The target is a class I SAM-dependent methyltransferase from Cyanophyceae, the cyanobacteria. Its binding site is an exposed strand flanked by helices and loops.

Target sequence: MALAKAIMKCFNYSGLFKYFVKLPRIQQLKILEINEAGSLTQYLSQNPYHTLASYPQVNLMCLPFPDQSYDLVVHSDTLEHIHDPIQALSESWRVLKPAGFCCFTVPIVVDRLTRTREGLVPSYHGESGSNKSDLLVHTEYGADAWKQIVQAGFEEARIYSLEYPAAQALVGVKSTN

Starting minibinder, 79 residues: SRRDRRFRVSIEELPSDDPNAPPPSPAIQARNERHLSAAVASVLDDDGDPEGRARIEETARSFRRNVESGGAFQITITV

Here is the predicted structure of the unmutated complex.
Amino acid sequence: MALAKAIMKCFNYSGLFKYFVKLPRIQQLKILEINEAGSLTQYLSQNPYHTLASYPQVNLMCLPFPDQSYDLVVHSDTLEHIHDPIQALSESWRVLKPAGFCCFTVPIVVDRLTRTREGLVPSYHGESGSNKSDLLVHTEYGADAWKQIVQAGFEEARIYSLEYPAAQALVGVKSTN
Amino acid sequence: SRRDRRFRVSIEELPSDDPNAPPPSPAIQARNERHLSAAVASVLDDDGDPEGRARIEETARSFRRNVESGGAFQITITV
Repeated sequence: MALAKAIMKCFNYSGLFKYFVKLPRIQQLKILEINEAGSLTQYLSQNPYHTLASYPQVNLMCLPFPDQSYDLVVHSDTLEHIHDPIQALSESWRVLKPAGFCCFTVPIVVDRLTRTREGLVPSYHGESGSNKSDLLVHTEYGADAWKQIVQAGFEEARIYSLEYPAAQALVGVKSTN
Repeated sequence: SRRDRRFRVSIEELPSDDPNAPPPSPAIQARNERHLSAAVASVLDDDGDPEGRARIEETARSFRRNVESGGAFQITITV
């Protein structure tokens, strides 16, 4: 899973995620997970400083957490539903400590640049029966998805790509200031 | 030397999780190469320099020839 591997790469570990979360140096991290990040939640919840924050109680564009309070922010398939994704990434940057990481996934369209869907025919991702406005896709991410990370204030963006299945995870690295 | 925004791009081949896994199909390899090329080329689209874009794309193609095994990689873009 690309997201798990991207997280472990941030902390220089190349084993299995189930063992990664139990490492003493990882157990000390303050970890913010926004909405359940797929199958990772069961492992991240083993961290004693893990916070799971979910919509609608938490708005990614205005996080209810102090500056520089987390080592790691994680989310999966969430940012494409946010109408101001740079504001959301800026909030993740704000709550991260120096040298902290924001690790996330969004659906990526190969052979396309990122575009807003504002003014286009609405597109929705998710199951029927959900609140339809919450499933609305605001942003189609393409090859230049990294640009929003830099625009939000991160010093570094990373694209972690797996060959098969062809999956990507994105990382924003906050400067060590 | 310039005070304007500059990006450093590096590409790292990553170890395979399963060294006995078969190599990816040609179609999967081509898709991964397109991801790499598109990501690297997008750095130049901020500059609007078509010749610079061609040079970066050639560099990415050369790098791909060196990363044929393994199948996983990380692209790092630093301000």

The binder's second strand pairs with the target's backbone from Glu155 to Glu163, while its first helix reaches target Asp111, Trp146 and Gln168. All structures and changes in binding here come from computation, not laboratory measurement. Each variant is built on, and compared with, the best design so far, called the incumbent. Edited residues always belong to the binder.

## Variant 1

Loop residue Phe7 rests on target Trp146 and Val150, and Leu14, also in a loop, on target Lys9 and Tyr160. Does tyrosine in place of each tighten or loosen the modelled complex?

Prediction: It tightens greatly, and this becomes the incumbent. Tyr7 keeps only Trp146 and Tyr14 keeps both partners, while binder Glu12 loses its salt bridge to target Lys9. These contacts do not explain the gain.

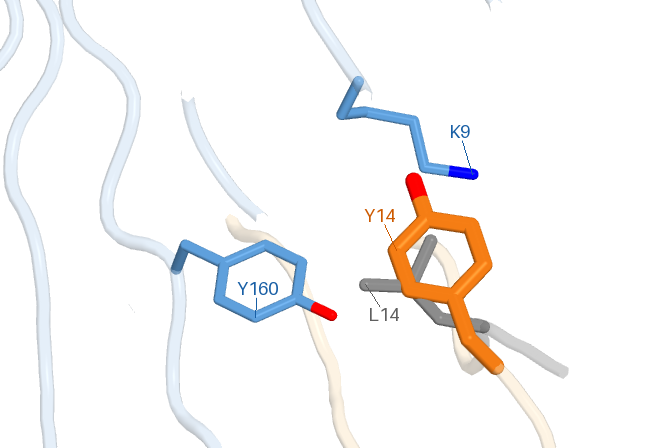
Tyrosine (orange) in place of Leu14 (gray), with target Lys9 and Tyr160 (blue). Only one of the repeated predictions is pictured each time, with dashes for its possible hydrogen bonds; only those that persist from model to model count as bonds in the text.

## Variant 2

Tyr14 touches target Lys9 and Tyr160; terminal Val79 touches target Val150 and pairs with Glu155's backbone. Could arginine in place of Tyr14 and aspartate in place of Val79 boost binding?

Prediction: No, binding likely drops sharply, and no reliable pose emerges. Either new charge may be repelled, arginine by Lys9 or aspartate by Glu155.

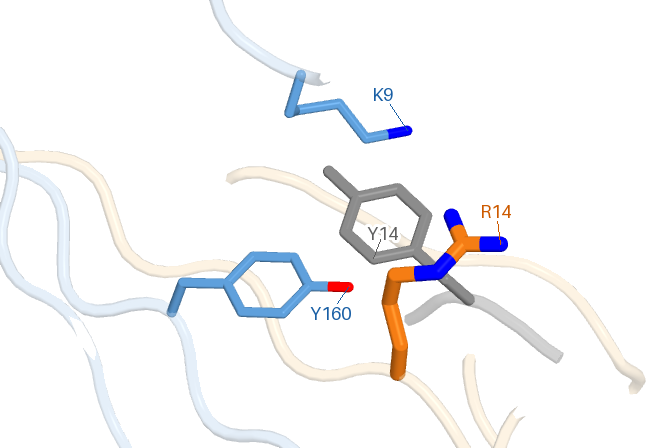
Arginine in place of Tyr14, overlaid on the earlier pose, with target Lys9 and Tyr160.

## Variant 3

Ile77, in the second strand, lies against target Trp146 and pairs with Ala157's backbone. True or false: with tryptophan in place of Ile77, the design binds less well than the incumbent?

Prediction: True, far less well. Trp77 finds no lasting contact, and the binder shifts, its Arg8 now pairing with target Glu155. The double ring is probably too bulky here.

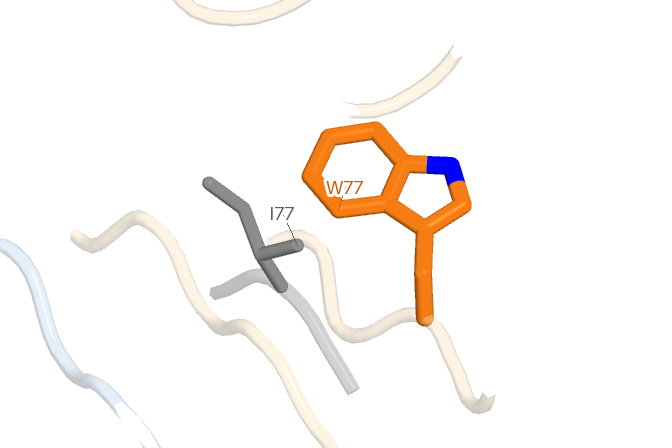
Tryptophan in place of Ile77, with the old binder overlaid on the new pose.

## Variant 4

Loop residue Asp17 forms a salt bridge with target Lys5, and strand residue Thr78 hydrogen-bonds to target Glu156. How does predicted affinity change with tyrosine in place of Asp17 and phenylalanine in place of Thr78?

Prediction: It falls steeply. Tyr17 has no stable partner, and Phe78 merely leans on Glu156. Losing either polar interaction could be responsible.

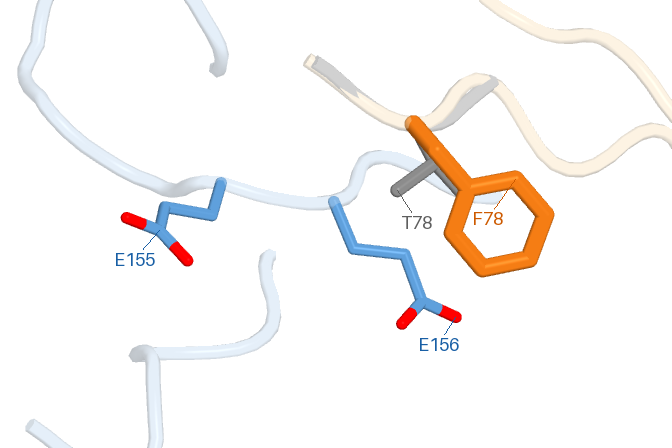
Phenylalanine in place of Thr78, with target Glu155 and Glu156.

## Variant 5

Strand residue Ile75 meets target Ile159 through both packing and backbone hydrogen bonding. Would the binder hold more firmly with lysine in place of Ile75?

Prediction: No, much less firmly. Lys75 disengages, the pose moves, and binder Gly71 loses its backbone bond to target Glu163. A charge probably suits this hydrophobic spot poorly.

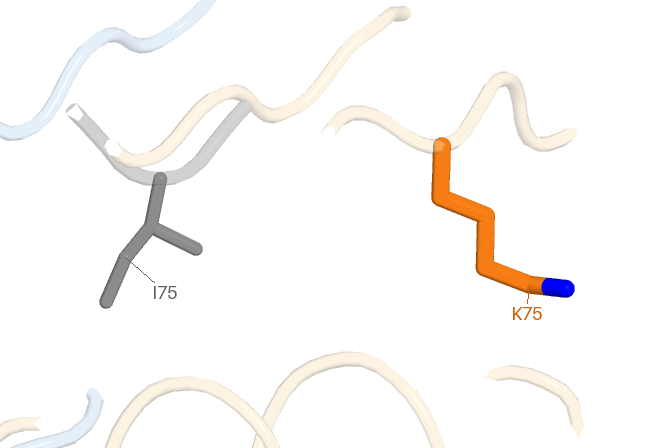
Lysine in place of Ile75, with the old binder overlaid on the new pose.

## Variant 6

Helix residue Asn32 grazes target Glu163, while Ile75 sits against target Ile159. Do glutamate in place of Asn32 and tyrosine in place of Ile75 tighten or loosen the modelled complex?

Prediction: They loosen it greatly. In a shifted pose, Glu32 skims target Glu163 and Ala166, and Tyr75 loses hold. The ring's bulk or repulsion between the glutamates may contribute.

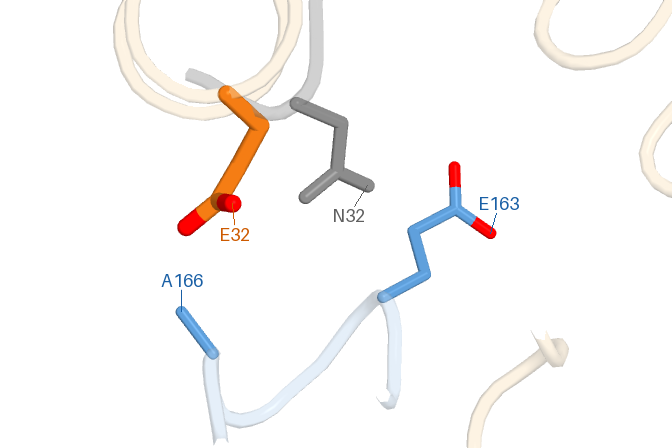
Glutamate in place of Asn32, with target Glu163 and Ala166.

## Variant 7

Loop residue Pro22 touches target Tyr164; helix residue Ser42 touches target Asp144 and hydrogen-bonds to Trp146. Could valine in place of Pro22 and tryptophan in place of Ser42 boost binding?

Prediction: No, binding likely weakens greatly. Val22 retains Tyr164, but Trp42 loses both of serine's partners and only brushes target Lys147. This suggests, without isolating it, a need for a small polar residue at 42.

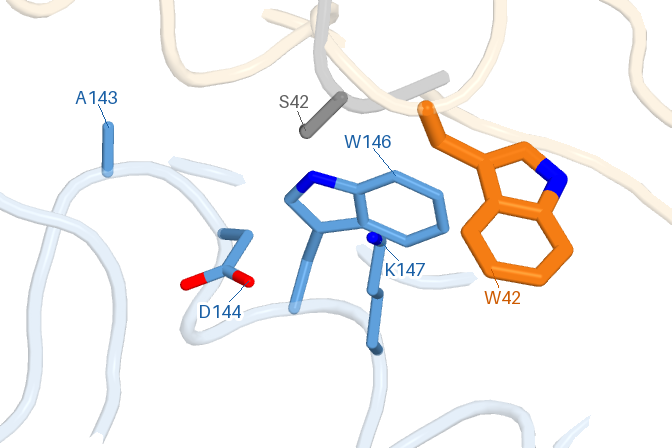
Tryptophan in place of Ser42, with target Asp144, Trp146 and Lys147.

## Variant 8

Helix residue His35 contacts target Ala143 and hydrogen-bonds to Gln168; strand residue Gln74 lies against target Arg158 and Tyr160. True or false: alanine in place of His35 and aspartate in place of Gln74 weaken binding?

Prediction: True, by a wide margin. Ala35 reaches only target Val110, and Asp74 only Tyr160. Both shorter side chains plausibly leave useful surface uncovered.

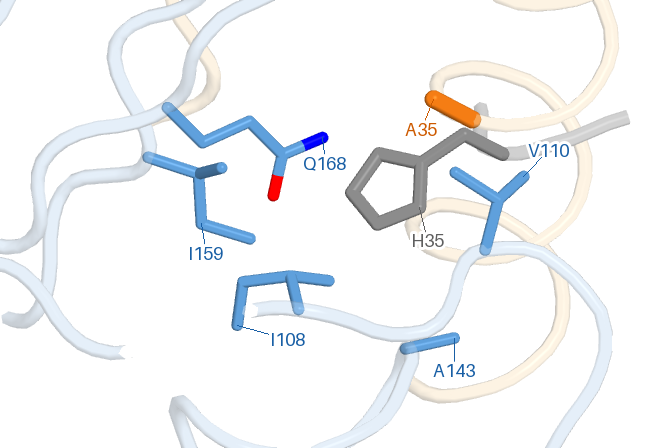
Alanine in place of His35, with target Val110, Ala143 and Gln168.

## Variant 9

Helix residue Asp46 touches target Lys147, and Ile77 meets target Trp146 and Ala157. What happens to predicted affinity with asparagine in place of Asp46 and leucine in place of Ile77?

Prediction: It falls sharply. Asn46 lets go of Lys147, while Leu77 keeps isoleucine's contacts. The cause could be the lost negative charge, leucine's different branching, or both.

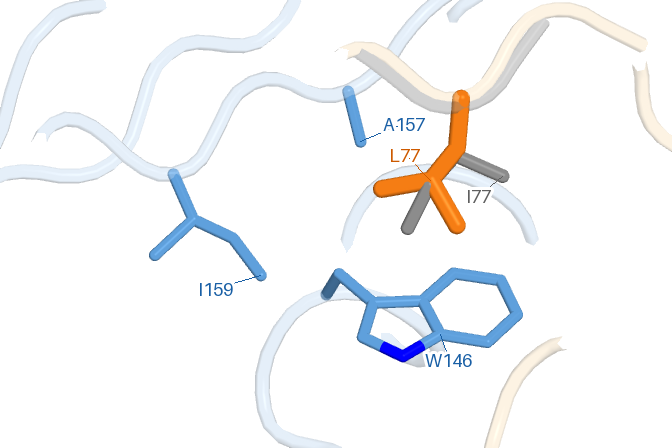
Leucine in place of Ile77, with target Trp146, Ala157 and Ile159.

## Variant 10

Strand residues Phe73 and Ile75 pack and pair with target Ser161 and Ile159, respectively. Would tyrosine in place of Phe73 and threonine in place of Ile75 give a firmer hold?

Prediction: No, a far weaker one. Neither stays in contact, and the binder repositions. The added hydroxyls may be costly to bury, though their effects cannot be separated.

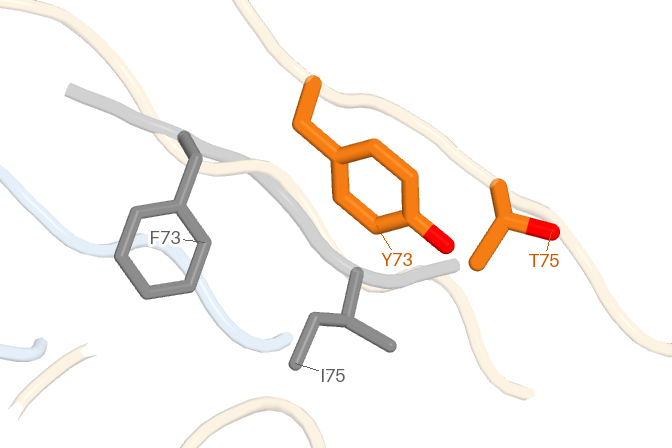
Tyrosine in place of Phe73 and threonine in place of Ile75, with the old binder overlaid on the new pose.

## Variant 11

Helix residue Ala38 just reaches target Ala143, and Ile77 adjoins target Trp146 and Ala157. Is the modelled complex tighter or looser with valine in place of Ala38 and asparagine in place of Ile77?

Prediction: Much looser. Val38 settles against Ala143, but Asn77 detaches as the pose changes. A polar amide is probably a poor partner for Trp146.

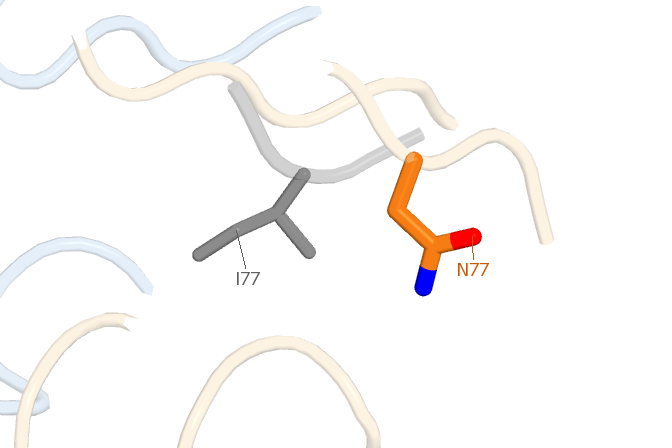
Asparagine in place of Ile77, with the old binder overlaid on the new pose.

## Variant 12

Tyr7 rests against target Trp146. Could valine in place of Tyr7 boost binding?

Prediction: No, it likely reduces binding greatly. Val7 makes no persistent contact, presumably because it is too short to replace the packing of one aromatic ring against another.

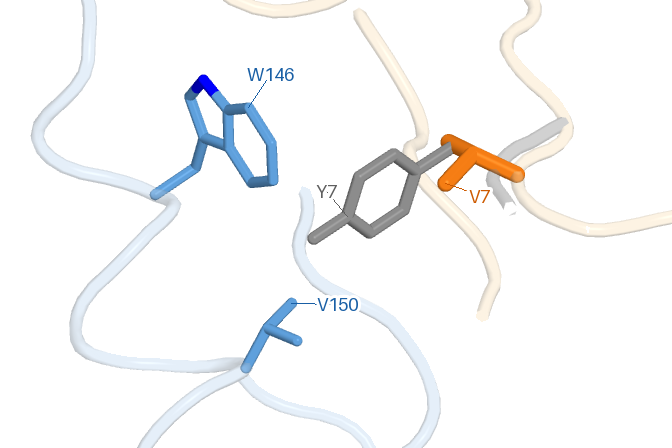
Valine in place of Tyr7, with target Trp146 and Val150.

## Variant 13

Strand residue Thr76 contacts target Glu156 and Arg158. True or false: with tyrosine in place of Thr76, the design binds less well?

Prediction: False; it binds about as well, and the incumbent stays. Tyr76 keeps both partners. Side chains alternate sides along a strand, so this one probably has more room than its neighbours at 75 and 77.

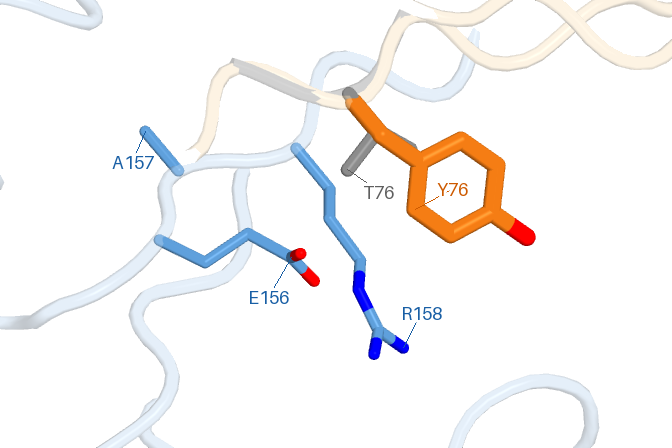
Tyrosine in place of Thr76, with target Glu156, Ala157 and Arg158.

## Variant 14

Tyr7 touches target Trp146, and helix residue Arg34 forms a salt bridge with target Asp111. How does predicted affinity respond to valine in place of Tyr7 and histidine in place of Arg34?

Prediction: It drops steeply. Val7 again loses contact, while His34 touches and hydrogen-bonds to Asp111. Valine alone causes a large loss, so histidine's effect is unclear.

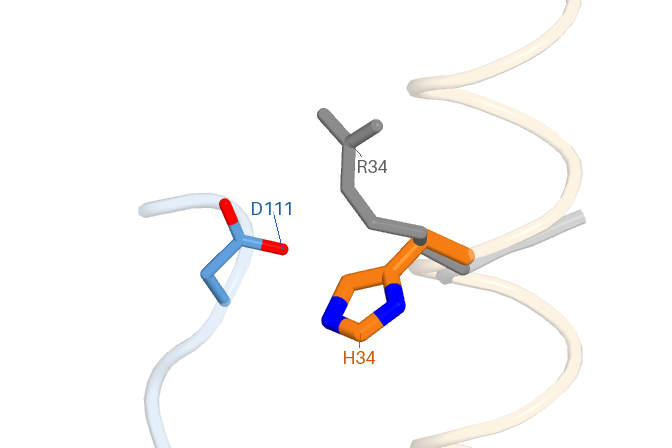
Histidine in place of Arg34, with target Asp111.

## Variant 15

Tyr14 lies against target Lys9 and Tyr160. Would the binder hold more firmly with leucine in place of Tyr14?

Prediction: Yes, more firmly, making this the incumbent. Leu14 keeps both partners, and binder Glu12 regains its salt bridge to Lys9, perhaps because leucine leaves more room. Only Tyr7 now differs from the start, so it accounts for the gain over that design.

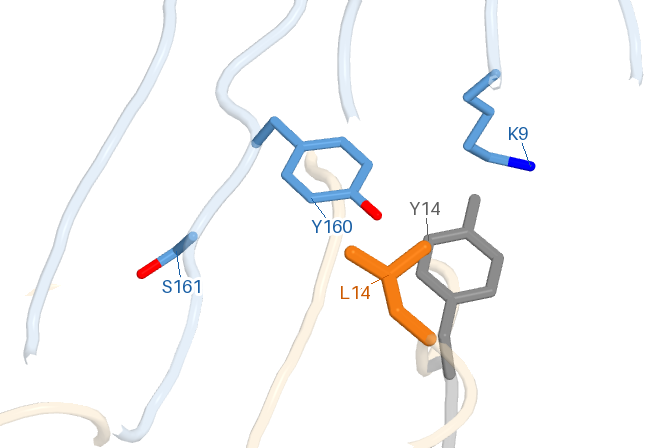
Leucine in place of Tyr14, with target Lys9, Tyr160 and Ser161.

## Variant 16

His35 contacts target Ala143 and Gln168, and loop residue Ser69 grazes target Glu163. Do phenylalanine in place of His35 and arginine in place of Ser69 tighten or loosen the modelled complex?

Prediction: They tighten it, and both join the incumbent. Phe35 gives up the hydrogen bond to Gln168 but nestles among target Ile108, Val110, Ala143, Ile159, Ser161 and Gln168. Arg69 forms a salt bridge with Glu163. Fuller hydrophobic packing, charge pairing or both may explain the gain.

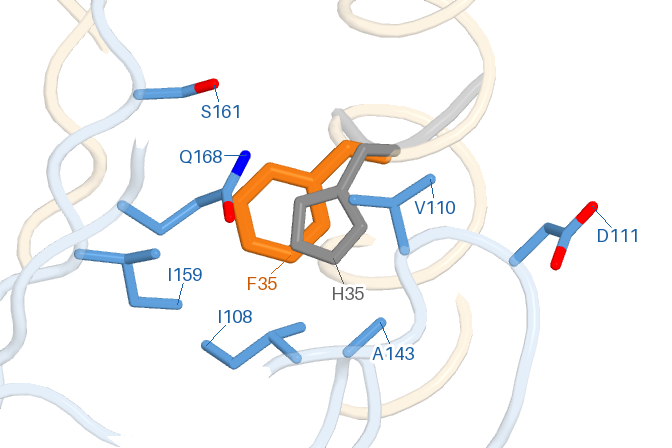
Phenylalanine in place of His35, with target Ile108, Val110, Ala143, Ile159, Ser161 and Gln168.

## Variant 17

Ile77 still touches target Trp146 and pairs with Ala157. Could tyrosine in place of Ile77 boost binding?

Prediction: No, binding likely falls sharply. Tyr77 keeps those contacts and adds target Ile159, but binder Pro24 and Ile28 leave target Glu163, and binder Phe35 leaves target Ser161. The larger ring may disturb the fit elsewhere.

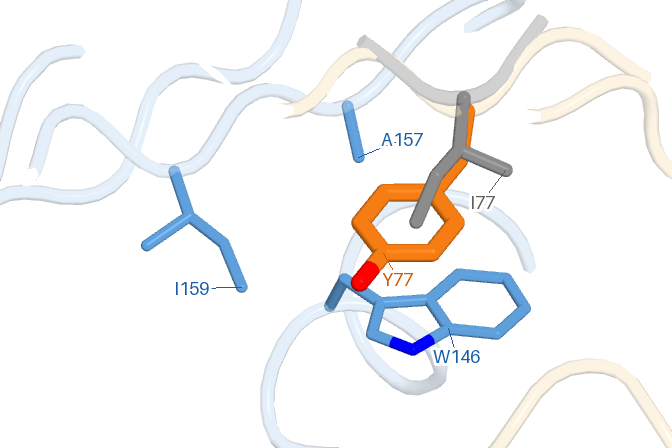
Tyrosine in place of Ile77, with target Trp146, Ala157 and Ile159.

## Variant 18

Ile75 packs and pairs with target Ile159. True or false: asparagine in place of Ile75 weakens binding?

Prediction: True, severely. Asn75 holds no stable contact, the pose shifts, and binder Arg69 loses its salt bridge to target Glu163. Again, this position seems to need a nonpolar side chain.

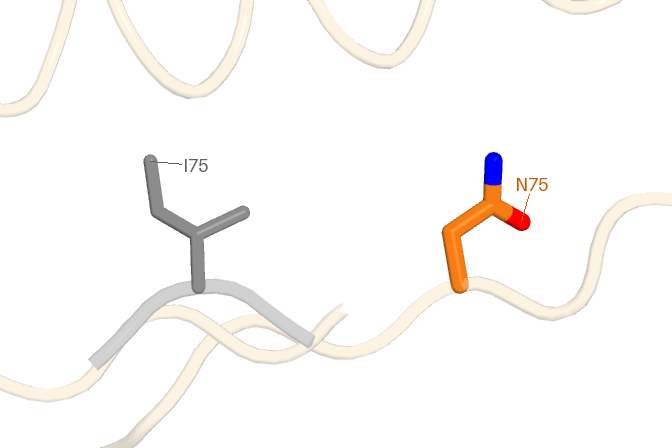
Asparagine in place of Ile75, with the old binder overlaid on the new pose.

## What does this target want from a binder?

The best design is variant 16, which carries Tyr7, Phe35 and Arg69. Its interface is confidently modelled, and it is predicted to bind far better than the start.

Final sequence: SRRDRRYRVSIEELPSDDPNAPPPSPAIQARNERFLSAAVASVLDDDGDPEGRARIEETARSFRRNVERGGAFQITITV

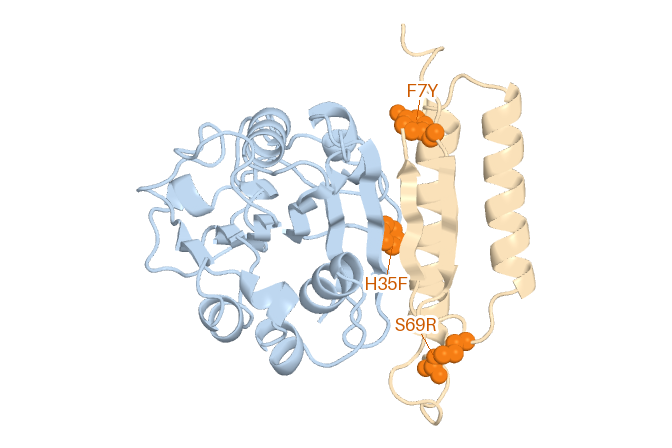
The final complex, with the target pale blue, the binder pale orange and side chains that differ from the start as orange spheres.

The predictions favor a binder strand paired with the target's backbone, with isoleucines at 75 and 77 against target Ile159 and Trp146. Around it, they favor tyrosine at binder position 7, also against Trp146, and leucine over tyrosine at 14. Phenylalanine at 35, in a largely hydrophobic pocket, and arginine at 69, beside target Glu163, are favored as a pair. Position 76 accepts threonine or tyrosine.

The predictions disfavor valine at 7 and bulky, polar or charged replacements at 75 and 77, which usually displace the binder. Less certainly, because the evidence comes from paired edits, they favor keeping binder Phe73 and Val79, along with the polar side chains of Asp17, Ser42, Asp46, Gln74 and Thr78.